A methionine at the end of a helix, next to an asparagine and a phenylalanine in the following loop, marked the site on this target, a DUF3168 domain-containing protein from Staphylococcaceae. The binder was a 72-residue minibinder. The structures and binding effects described here are a model's plausible guesses, and none was measured.

Target: MTTELYLEDWLEIVRENLVVKLEGLVDEDKFFKFSVPDEMTDDELSPCVRINLADMRPNNWAGDEVIGYYYEFLIDVWHKDYHQAFVIGQHIQQALREMNFRQTSPVFDEDEDTDLYRDSRTYAGNILI

Starting binder: VSERRRLLRGFFDEIFGLLKKPGVSEETLMRKVDEIARRYREKFRSEKMKRIIKHSVRHVAFQLLLNYLASQ

Modelled complex:
């Protein structure tokens, strides 16, 4: 069993929790891990959420054995309406805070080649392996 | 909303909700973690869902321990 398999379980836990918490704001088939499908149009992408790993490093030990990691997630929201992207981002922030993951970056509104706005934030916490 | 999704929502609300209970002792919270884990483990049949339950329960137990140690 590898750290990559354990990490994917955690990305799935985050995704499933956000699907639940964002019911009515983002359709459950619009939560992606790692990448957004290339074939989707701007209309199909608005709104959607992407969950990615930004950092992972050992942070907790029992003696000389690692028992916990610092994880940092990057979560993007795309929406045709700037305010709605921000609102969805605020809901995500609250859902992750309830899991003891804290926002670690300011809201980034990066330039896009699309007509969509993007709310991009990082969140971090300690995860026991 | 499917039955699986409804059950998962209930589980997430209960287990992560334990992290928001000020004034409750660590011993009481850990007992609640065990009770929630037992109740929901029986409700999901897929191995994927069982792993999600297991990891979420361990995470909350770990966070409760960290909170207790920080309060000493």
């Amino acid at each position: 069993m590898t750290t990559e398999l354990y990490l994917e379980d955690w990305l799935e836990i985050v995704r499933e929790n956000l699907v639940v918490k964002l019911e009515g704001l983002v359709d459950e088939d619009k939560f992606f891990k790692f990448s957004v499908p290339d074939e989707m149009t701007d209309d199909e992408l608005s709104p959607c959420v992407r969950i990615n790993l930004a950092d992972m490093r050992p942070n907790n030990w029992a003696g000389d054995e690692v028992i916990g990691y610092y994880y940092e997630f990057l979560i993007d929201v795309w929406h045709k309406d700037y305010h709605q992207a921000f609102v969805i981002g605020q809901h995500i922030q609250q859902a992750l805070r309830e899991m003891n993951f804290r926002q670690t970056s300011p809201v980034f509104d990066e330039d896009e080649d699309t007509d969509l706005y993007r709310d991009s934030r990082t969140y971090a916490g300690n995860i026991l392996i | 909303v499917s039955e699986r999704r409804r059950l998962l929502r209930g589980f997430f609300d209960e287990i992560f909700g334990l992290l928001k209970k000020p004034g409750v002792s660590e011993e009481t919270l850990m007992r609640k973690v065990d009770e929630i884990a037992r109740r929901y483990r029986e409700k999901f049949r897929s191995e994927k869902m069982k792993r999600i339950i297991k990891h979420s329960v361990r995470h909350v137990a770990f966070q409760l321990l960290l909170n207790y140690l920080a309060s000493q």

The binder used its first and third helices to meet an acidic target helix running through Asp9, Glu12 and Glu16, the patch around the target's Met99, and a strand carrying Asn126 and Leu128. Each round mutated the binder, starting from the best design so far.

Round 1 tried Arg4Glu/Phe16Leu, a predicted loss. In the binder's first helix, Arg4 had formed a salt bridge with the target's Glu16, and Phe16 had rested on Met99. The variant could not be placed reliably; charge repulsion, a smaller hydrophobic side chain or both may have been responsible.

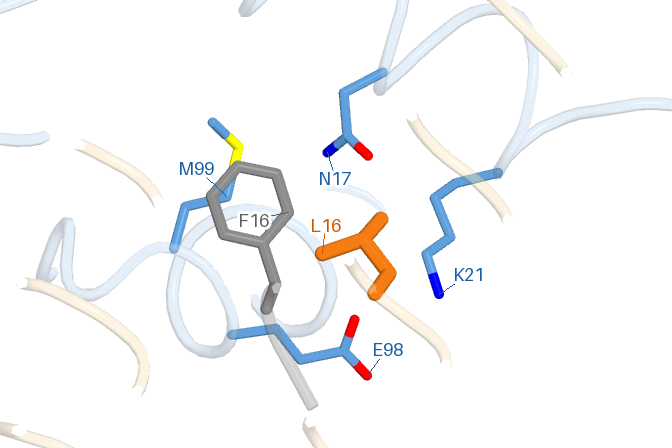
Phe16Leu near the target's Asn17, Lys21, Glu98 and Met99, with the old side chain gray, the new one orange and target residues blue. Throughout, dashed lines are the polar contacts of just the one model drawn; the text follows the consensus of the predictions, so the two can differ.

In round 2, Arg5His/Ile52Phe was expected to reduce affinity. Arg5 had paired with the target's Glu16 and Glu28 and touched Val19, while Ile52, in the third helix, had packed against Ile13. With no trustworthy complex to inspect, lost charge could not be separated from added bulk.

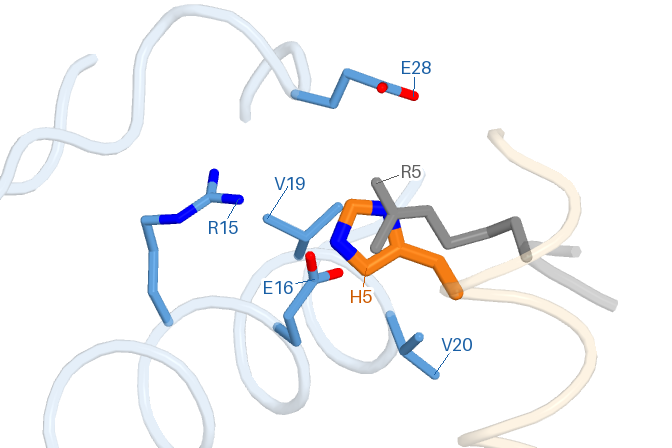
Arg5His, overlaid on the earlier pose, near the target's Glu16, Val19 and Glu28.

Phe12Gln/Asp13Tyr, in round 3, was predicted to bind worse. Phe12 had lain across the target's Glu16 and Asn17, and Asp13 had made a salt bridge with Lys21. Giving up the phenyl ring and the charge together left the binding mode uncertain.

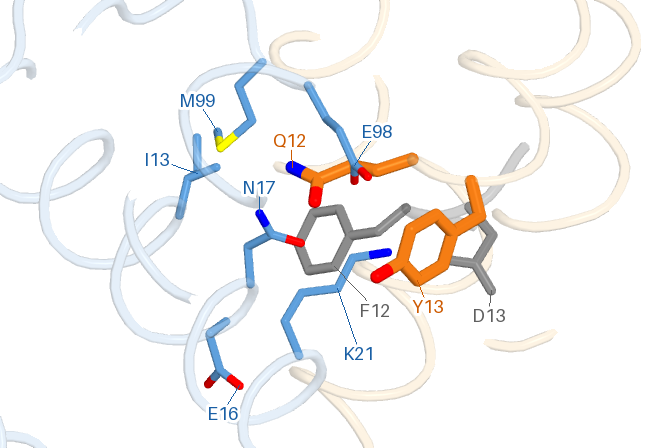
Phe12Gln/Asp13Tyr, superposed on the earlier pose, near the target's Glu16, Asn17 and Lys21.

Round 4 tested Arg9Tyr alone and gave a predicted loss. Arg9 had packed against the target's Val20, and tyrosine yielded no convincing complex. A flexible, positive side chain probably suited this spot, close to the target's Glu23, better than a rigid ring.

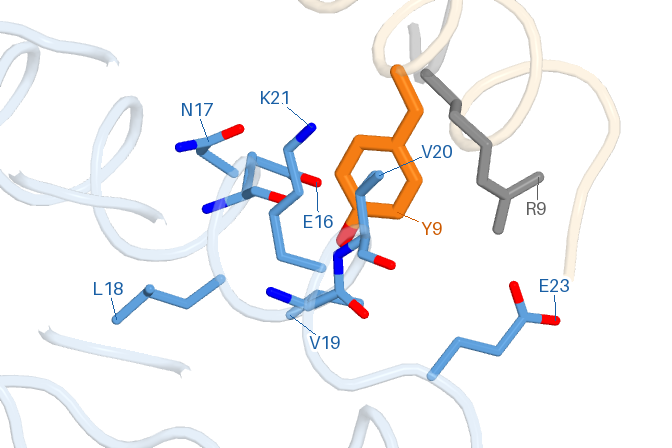
Arg9Tyr, set on the earlier pose, near the target's Val20, Lys21 and Glu23.

Round 5 combined Lys20Met/Lys48Tyr/Ser56Pro, which was expected to lower affinity. Lys20, in a loop, had paired with the target's Glu98, Lys48 had bridged Glu12 and Glu16, and Ser56 had grazed Ile13. The variant had no dependable placement, perhaps because it shed positive charge, perhaps because proline disrupted the third helix.

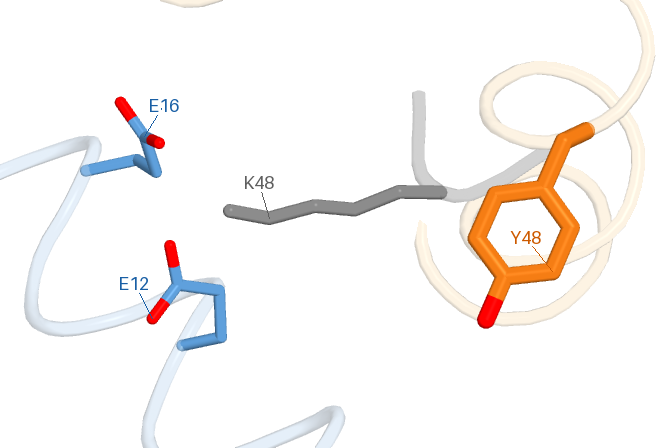
Lys48Tyr, overlaid on the earlier pose, beside the target's Glu12 and Glu16.

For Phe12Asp/Phe62Val, round 6 predicted weaker binding. Phe12 had covered the target's Glu16 and Asn17, and Phe62 had covered Asn126 and Leu128. No clear complex emerged, plausibly because aromatic surface was lost at both ends and an acid was brought near the target's Glu16.

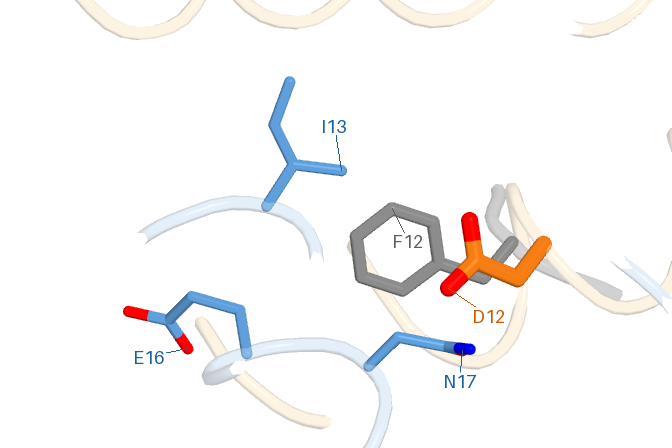
Phe12Asp, superposed on the earlier pose, near the target's Ile13, Glu16 and Asn17.

Arg4Lys/His55Leu/Ser56His came in round 7 and was a predicted loss. Arg4 had paired with the target's Glu16, His55 had touched Tyr6, Trp10 and Ile13 while hydrogen bonding to Asp9, and Ser56 had sat at the edge of Ile13. The variant's position was unresolved, so no single mutation could be blamed.

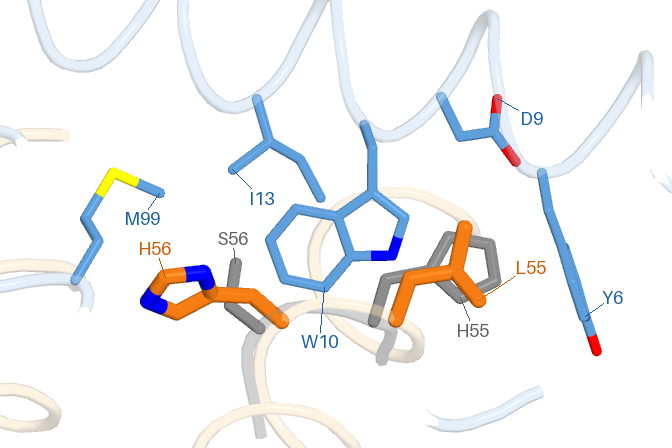
His55Leu/Ser56His near the target's Tyr6, Asp9, Trp10 and Ile13.

Round 8 made Ser46Thr, a predicted gain. Neither side chain at this loop position touched the target consistently, so the contacts offered no explanation. Thr46 was carried forward.

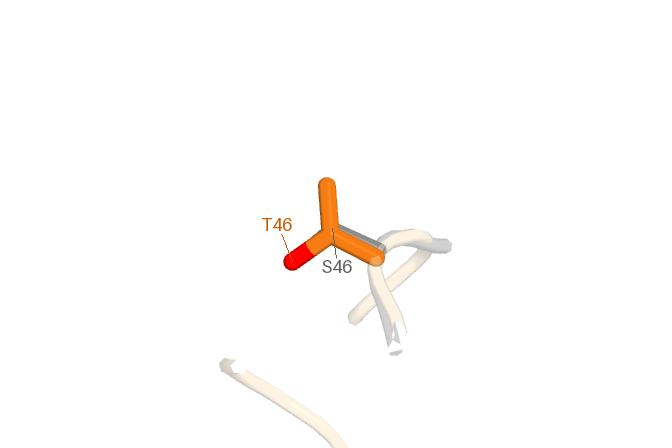
Ser46Thr, with no target residue near enough to draw.

In round 9, Ile53Val/His55Tyr was expected to enhance affinity. Position 53 made no lasting target contact with either side chain. Tyr55 kept the packing on the target's Tyr6, Asp9 and Trp10 and reached Met1, but gave up Ile13 and the hydrogen bond to Asp9. That bond was evidently dispensable, although the credit could not be divided between the mutations. Both were kept.

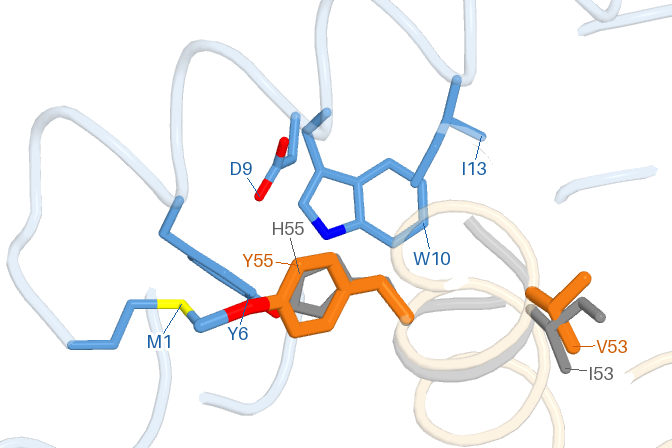
Ile53Val/His55Tyr, with the target's Met1, Tyr6, Asp9, Trp10 and Ile13.

Leu65Arg, in round 10, left predicted affinity about unchanged. Neither residue engaged the target steadily, and a salt bridge lost elsewhere, between the binder's Arg4 and the target's Glu28, had no apparent cost. Leu65 stayed.

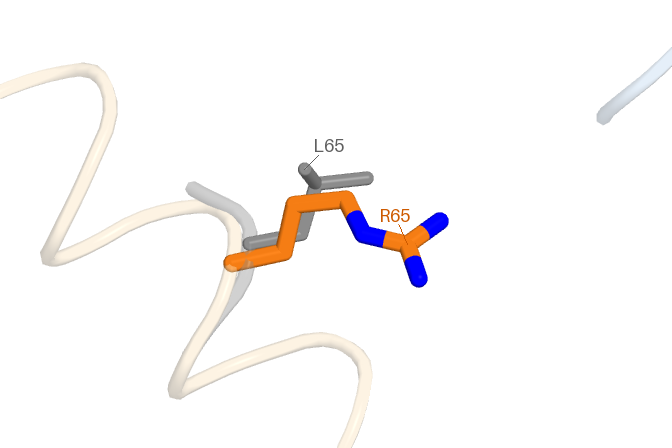
Leu65Arg, with no target residue close enough to show.

Round 11 tried Arg5His by itself, and it was predicted to bind about as well as the best design so far. Arg5's salt bridges, by then with the target's Glu23 and Glu28, gave way to histidine packing on Val19. The mutation was not kept, but it suggested that this position needed no charge. It also cast suspicion on Ile52Phe in round 2, albeit in a different background.

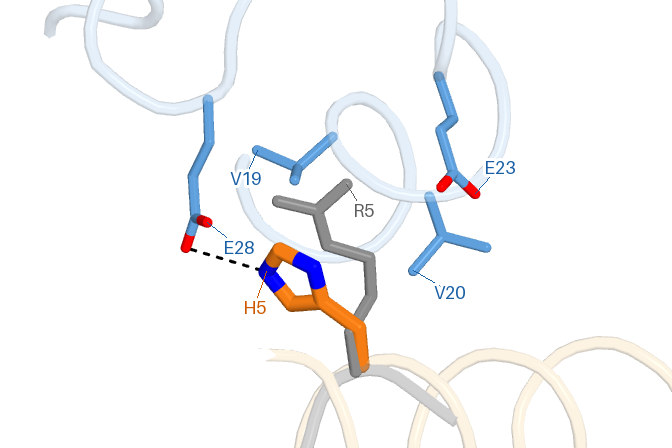
Arg5His near the target's Val19, Val20, Glu23 and Glu28.

Phe16Lys, in round 12, produced a large predicted loss. Phe16 had packed on the target's Met99, and with lysine there the binder could no longer be docked convincingly. Since leucine had also featured in a loss, the methionine seemed to call for a broad aromatic face.

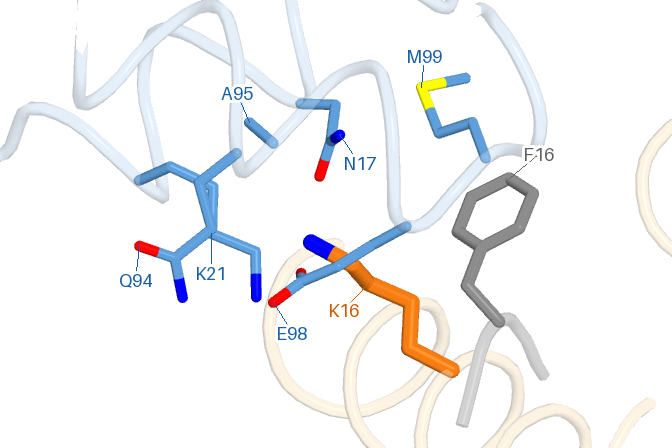
Phe16Lys, set on the earlier pose, near the target's Asn17, Lys21, Glu98 and Met99.

Round 13 introduced Arg5Ile/Tyr55Leu, which was predicted to bind better. Ile5 exchanged the salt bridges to the target's Glu23 and Glu28 for nonpolar contact with Val19. Leu55 released Met1, Tyr6 and Trp10, kept Asp9 and picked up Ile13.

Elsewhere, the binder's Phe12 reached Val20, Ile52 reached Glu16 and Phe62 reached Asn60, while Arg58 stopped packing on Ile129. The binder may have settled more closely against the target helix, and Leu55 alone now seemed an unlikely cause of the loss in round 7. Both mutations were carried forward.

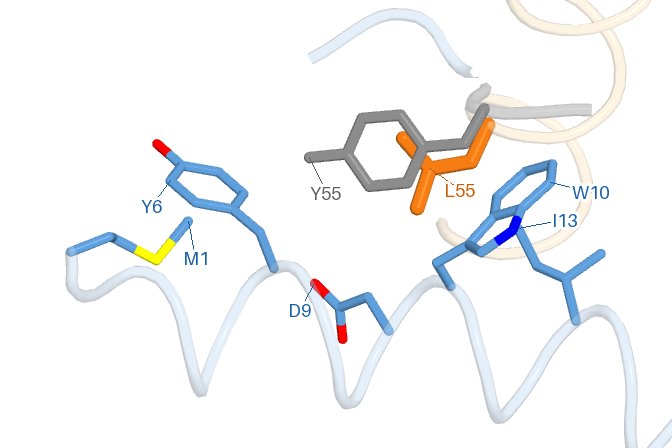
Tyr55Leu near the target's Tyr6, Asp9, Trp10 and Ile13.

Leu19Ile/Arg51Tyr/Arg58Lys followed in round 14 and was expected to enhance affinity. Leu19 had touched the target's Met99, whereas Ile19 also reached Asn100. Tyr51 replaced a salt bridge to Asp9 with a hydrogen bond and packing, and Lys58 lay on Leu128 instead of bonding to the backbone of Ile129.

The binder's Phe16 gained contact with Asn17 and Ile52 with Glu12, while Lys20 lost its salt bridge to Glu98. Better packing may have outweighed the lost charge pairs, though no mutation was isolated. All three were retained.

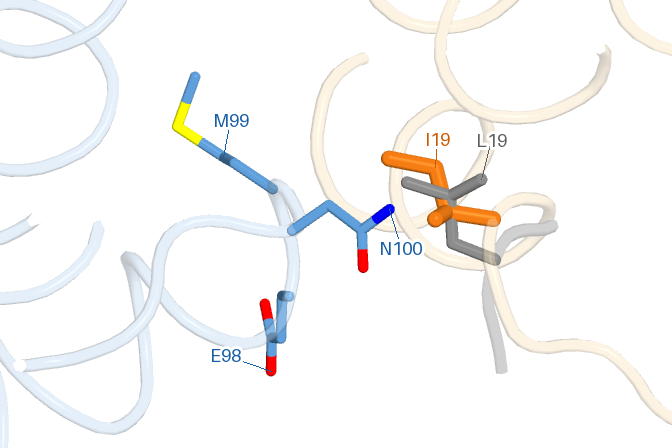
Leu19Ile beside the target's Glu98, Met99 and Asn100.

Round 15 tested Ile19Thr/Leu66Ile and returned a large predicted loss. Where Ile19 had packed on the target's Met99 and Asn100, the smaller, more polar threonine merely brushed Glu98 and Asn100. Ile66 lost the faint contact that leucine had made with Asn60 and Asn126, and the binder's Ile5, Phe16 and Ile52 also shed contacts. Uncovering Met99 was the likelier cause, and new contacts from Phe16 to Glu98 and Lys58 to the Ile129 backbone did not make up for it.

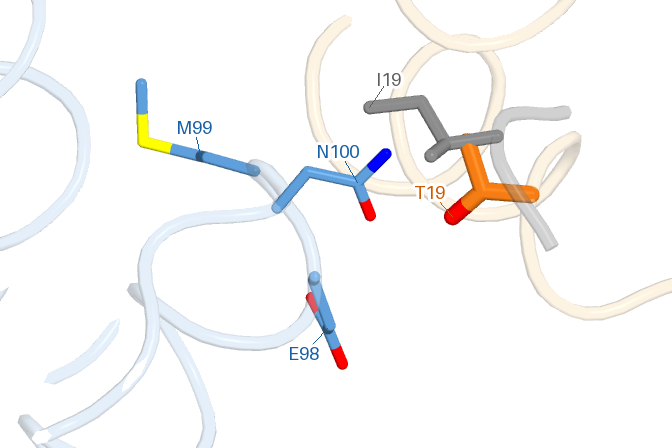
Ile19Thr beside the target's Glu98, Met99 and Asn100.

In round 16, Ile19Phe/Lys48Trp/Leu55Phe was predicted to bind far worse. Phe19 did not hold on to the target's Met99 or Asn100. Trp48 still packed on Glu12 and hydrogen bonded to Glu16, but could not form lysine's salt bridges. Phe55 added Tyr6 and Trp10 to leucine's contacts, and Lys20 regained Glu98. Since Tyr55 had been tolerated, positions 19 and 48 were the stronger suspects.

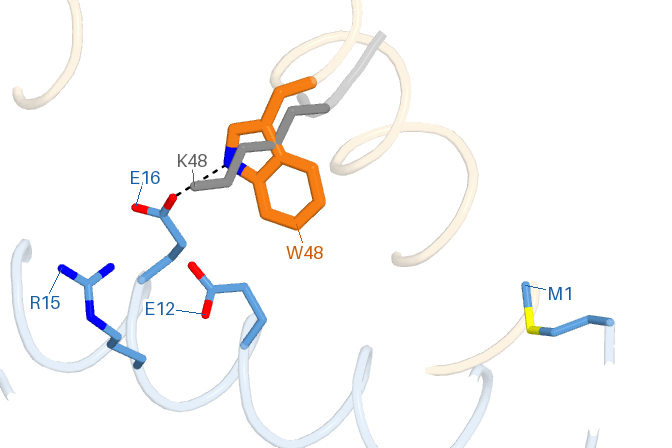
Lys48Trp near the target's Glu12, Arg15 and Glu16.

Round 17, Arg9Lys/Phe62His, was expected to reduce affinity. Lys9 still packed on the target's Val20, but lacked arginine's hydrogen bond to that backbone and its salt bridge with Glu23. His62 kept Ile127 and Leu128 and bonded to the Leu128 backbone, yet no longer covered Asn60, Gly68 or Asn126. Either the shorter reach of lysine or the smaller ring could have accounted for the result.

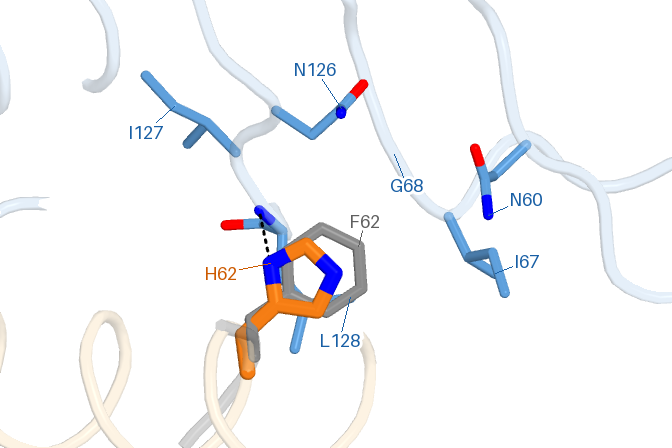
Phe62His near the target's Asn60, Gly68, Asn126, Ile127 and Leu128.

Phe16Thr/Phe62Ile, in round 18, brought a large predicted loss. Phe16 had lain on the target's Asn17 and Met99, and Phe62 had spread across neighboring strands from Asn60 to Leu128. No credible complex remained, presumably because small branched side chains could not substitute for flat rings.

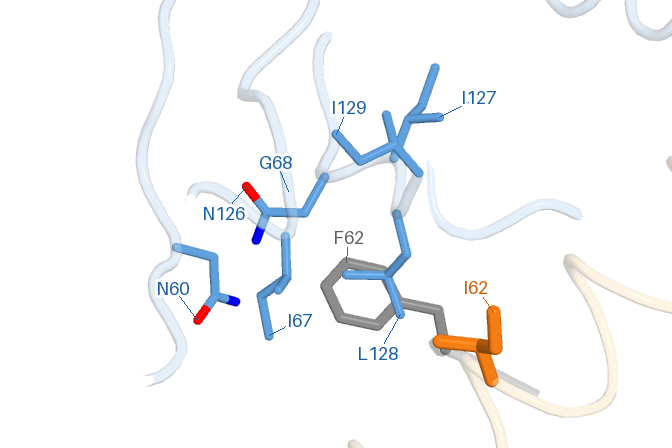
Phe62Ile, overlaid on the earlier pose, near the target's Asn60, Gly68, Asn126 and Leu128.

The best design overall came from round 14 and carried Arg5Ile/Leu19Ile/Ser46Thr/Arg51Tyr/Ile53Val/His55Leu/Arg58Lys. It was predicted to bind far better than the starting binder, with a confidently modelled interface.

Final binder: VSERIRLLRGFFDEIFGLIKKPGVSEETLMRKVDEIARRYREKFRTEKMKYIVKLSVKHVAFQLLLNYLASQ

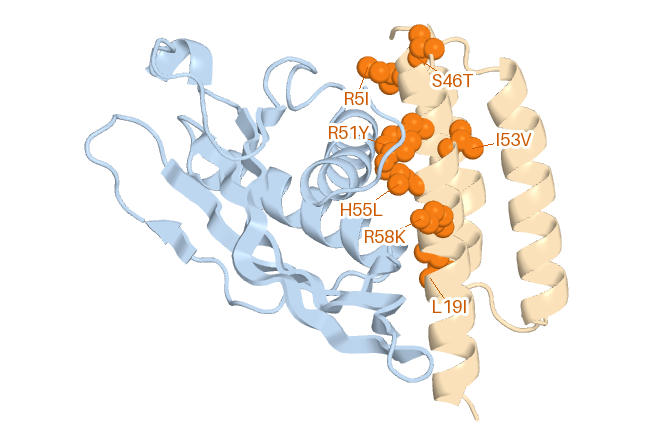
The final complex, with the target pale blue, the binder pale orange and the side chains that differ from the start as orange spheres.

Overall, the predictions favored covering the target's Met99 with an aromatic ring at binder position 16 and a medium-sized aliphatic side chain at 19. They also favored Phe12 over the target's Glu16, Asn17 and Val20, and Phe62 over the strands around Leu128, although those rings were only ever replaced alongside other mutations. Nearby, the binder's His59 and Gln63 hydrogen bonded to the Met99 backbone and to Asn100, but were never varied.

Along the acidic target helix, the preferred design set Ile5 against Val19, Ile52 and Leu55 against Ile13, and Tyr51 against Asp9. It kept the binder's Arg4 and Lys48 facing Glu16, Arg9 facing Val20 and Glu23, and Asp13 facing Lys21, while salt bridges from positions 5, 20 and 51 appeared expendable. The predictions argued most directly against lysine at 16 and tyrosine at 9. On evidence from combined mutations, they also discouraged shrinking the interface phenylalanines, putting a polar or bulky residue at 19, and removing positive charge opposite the target's Glu12 and Glu16.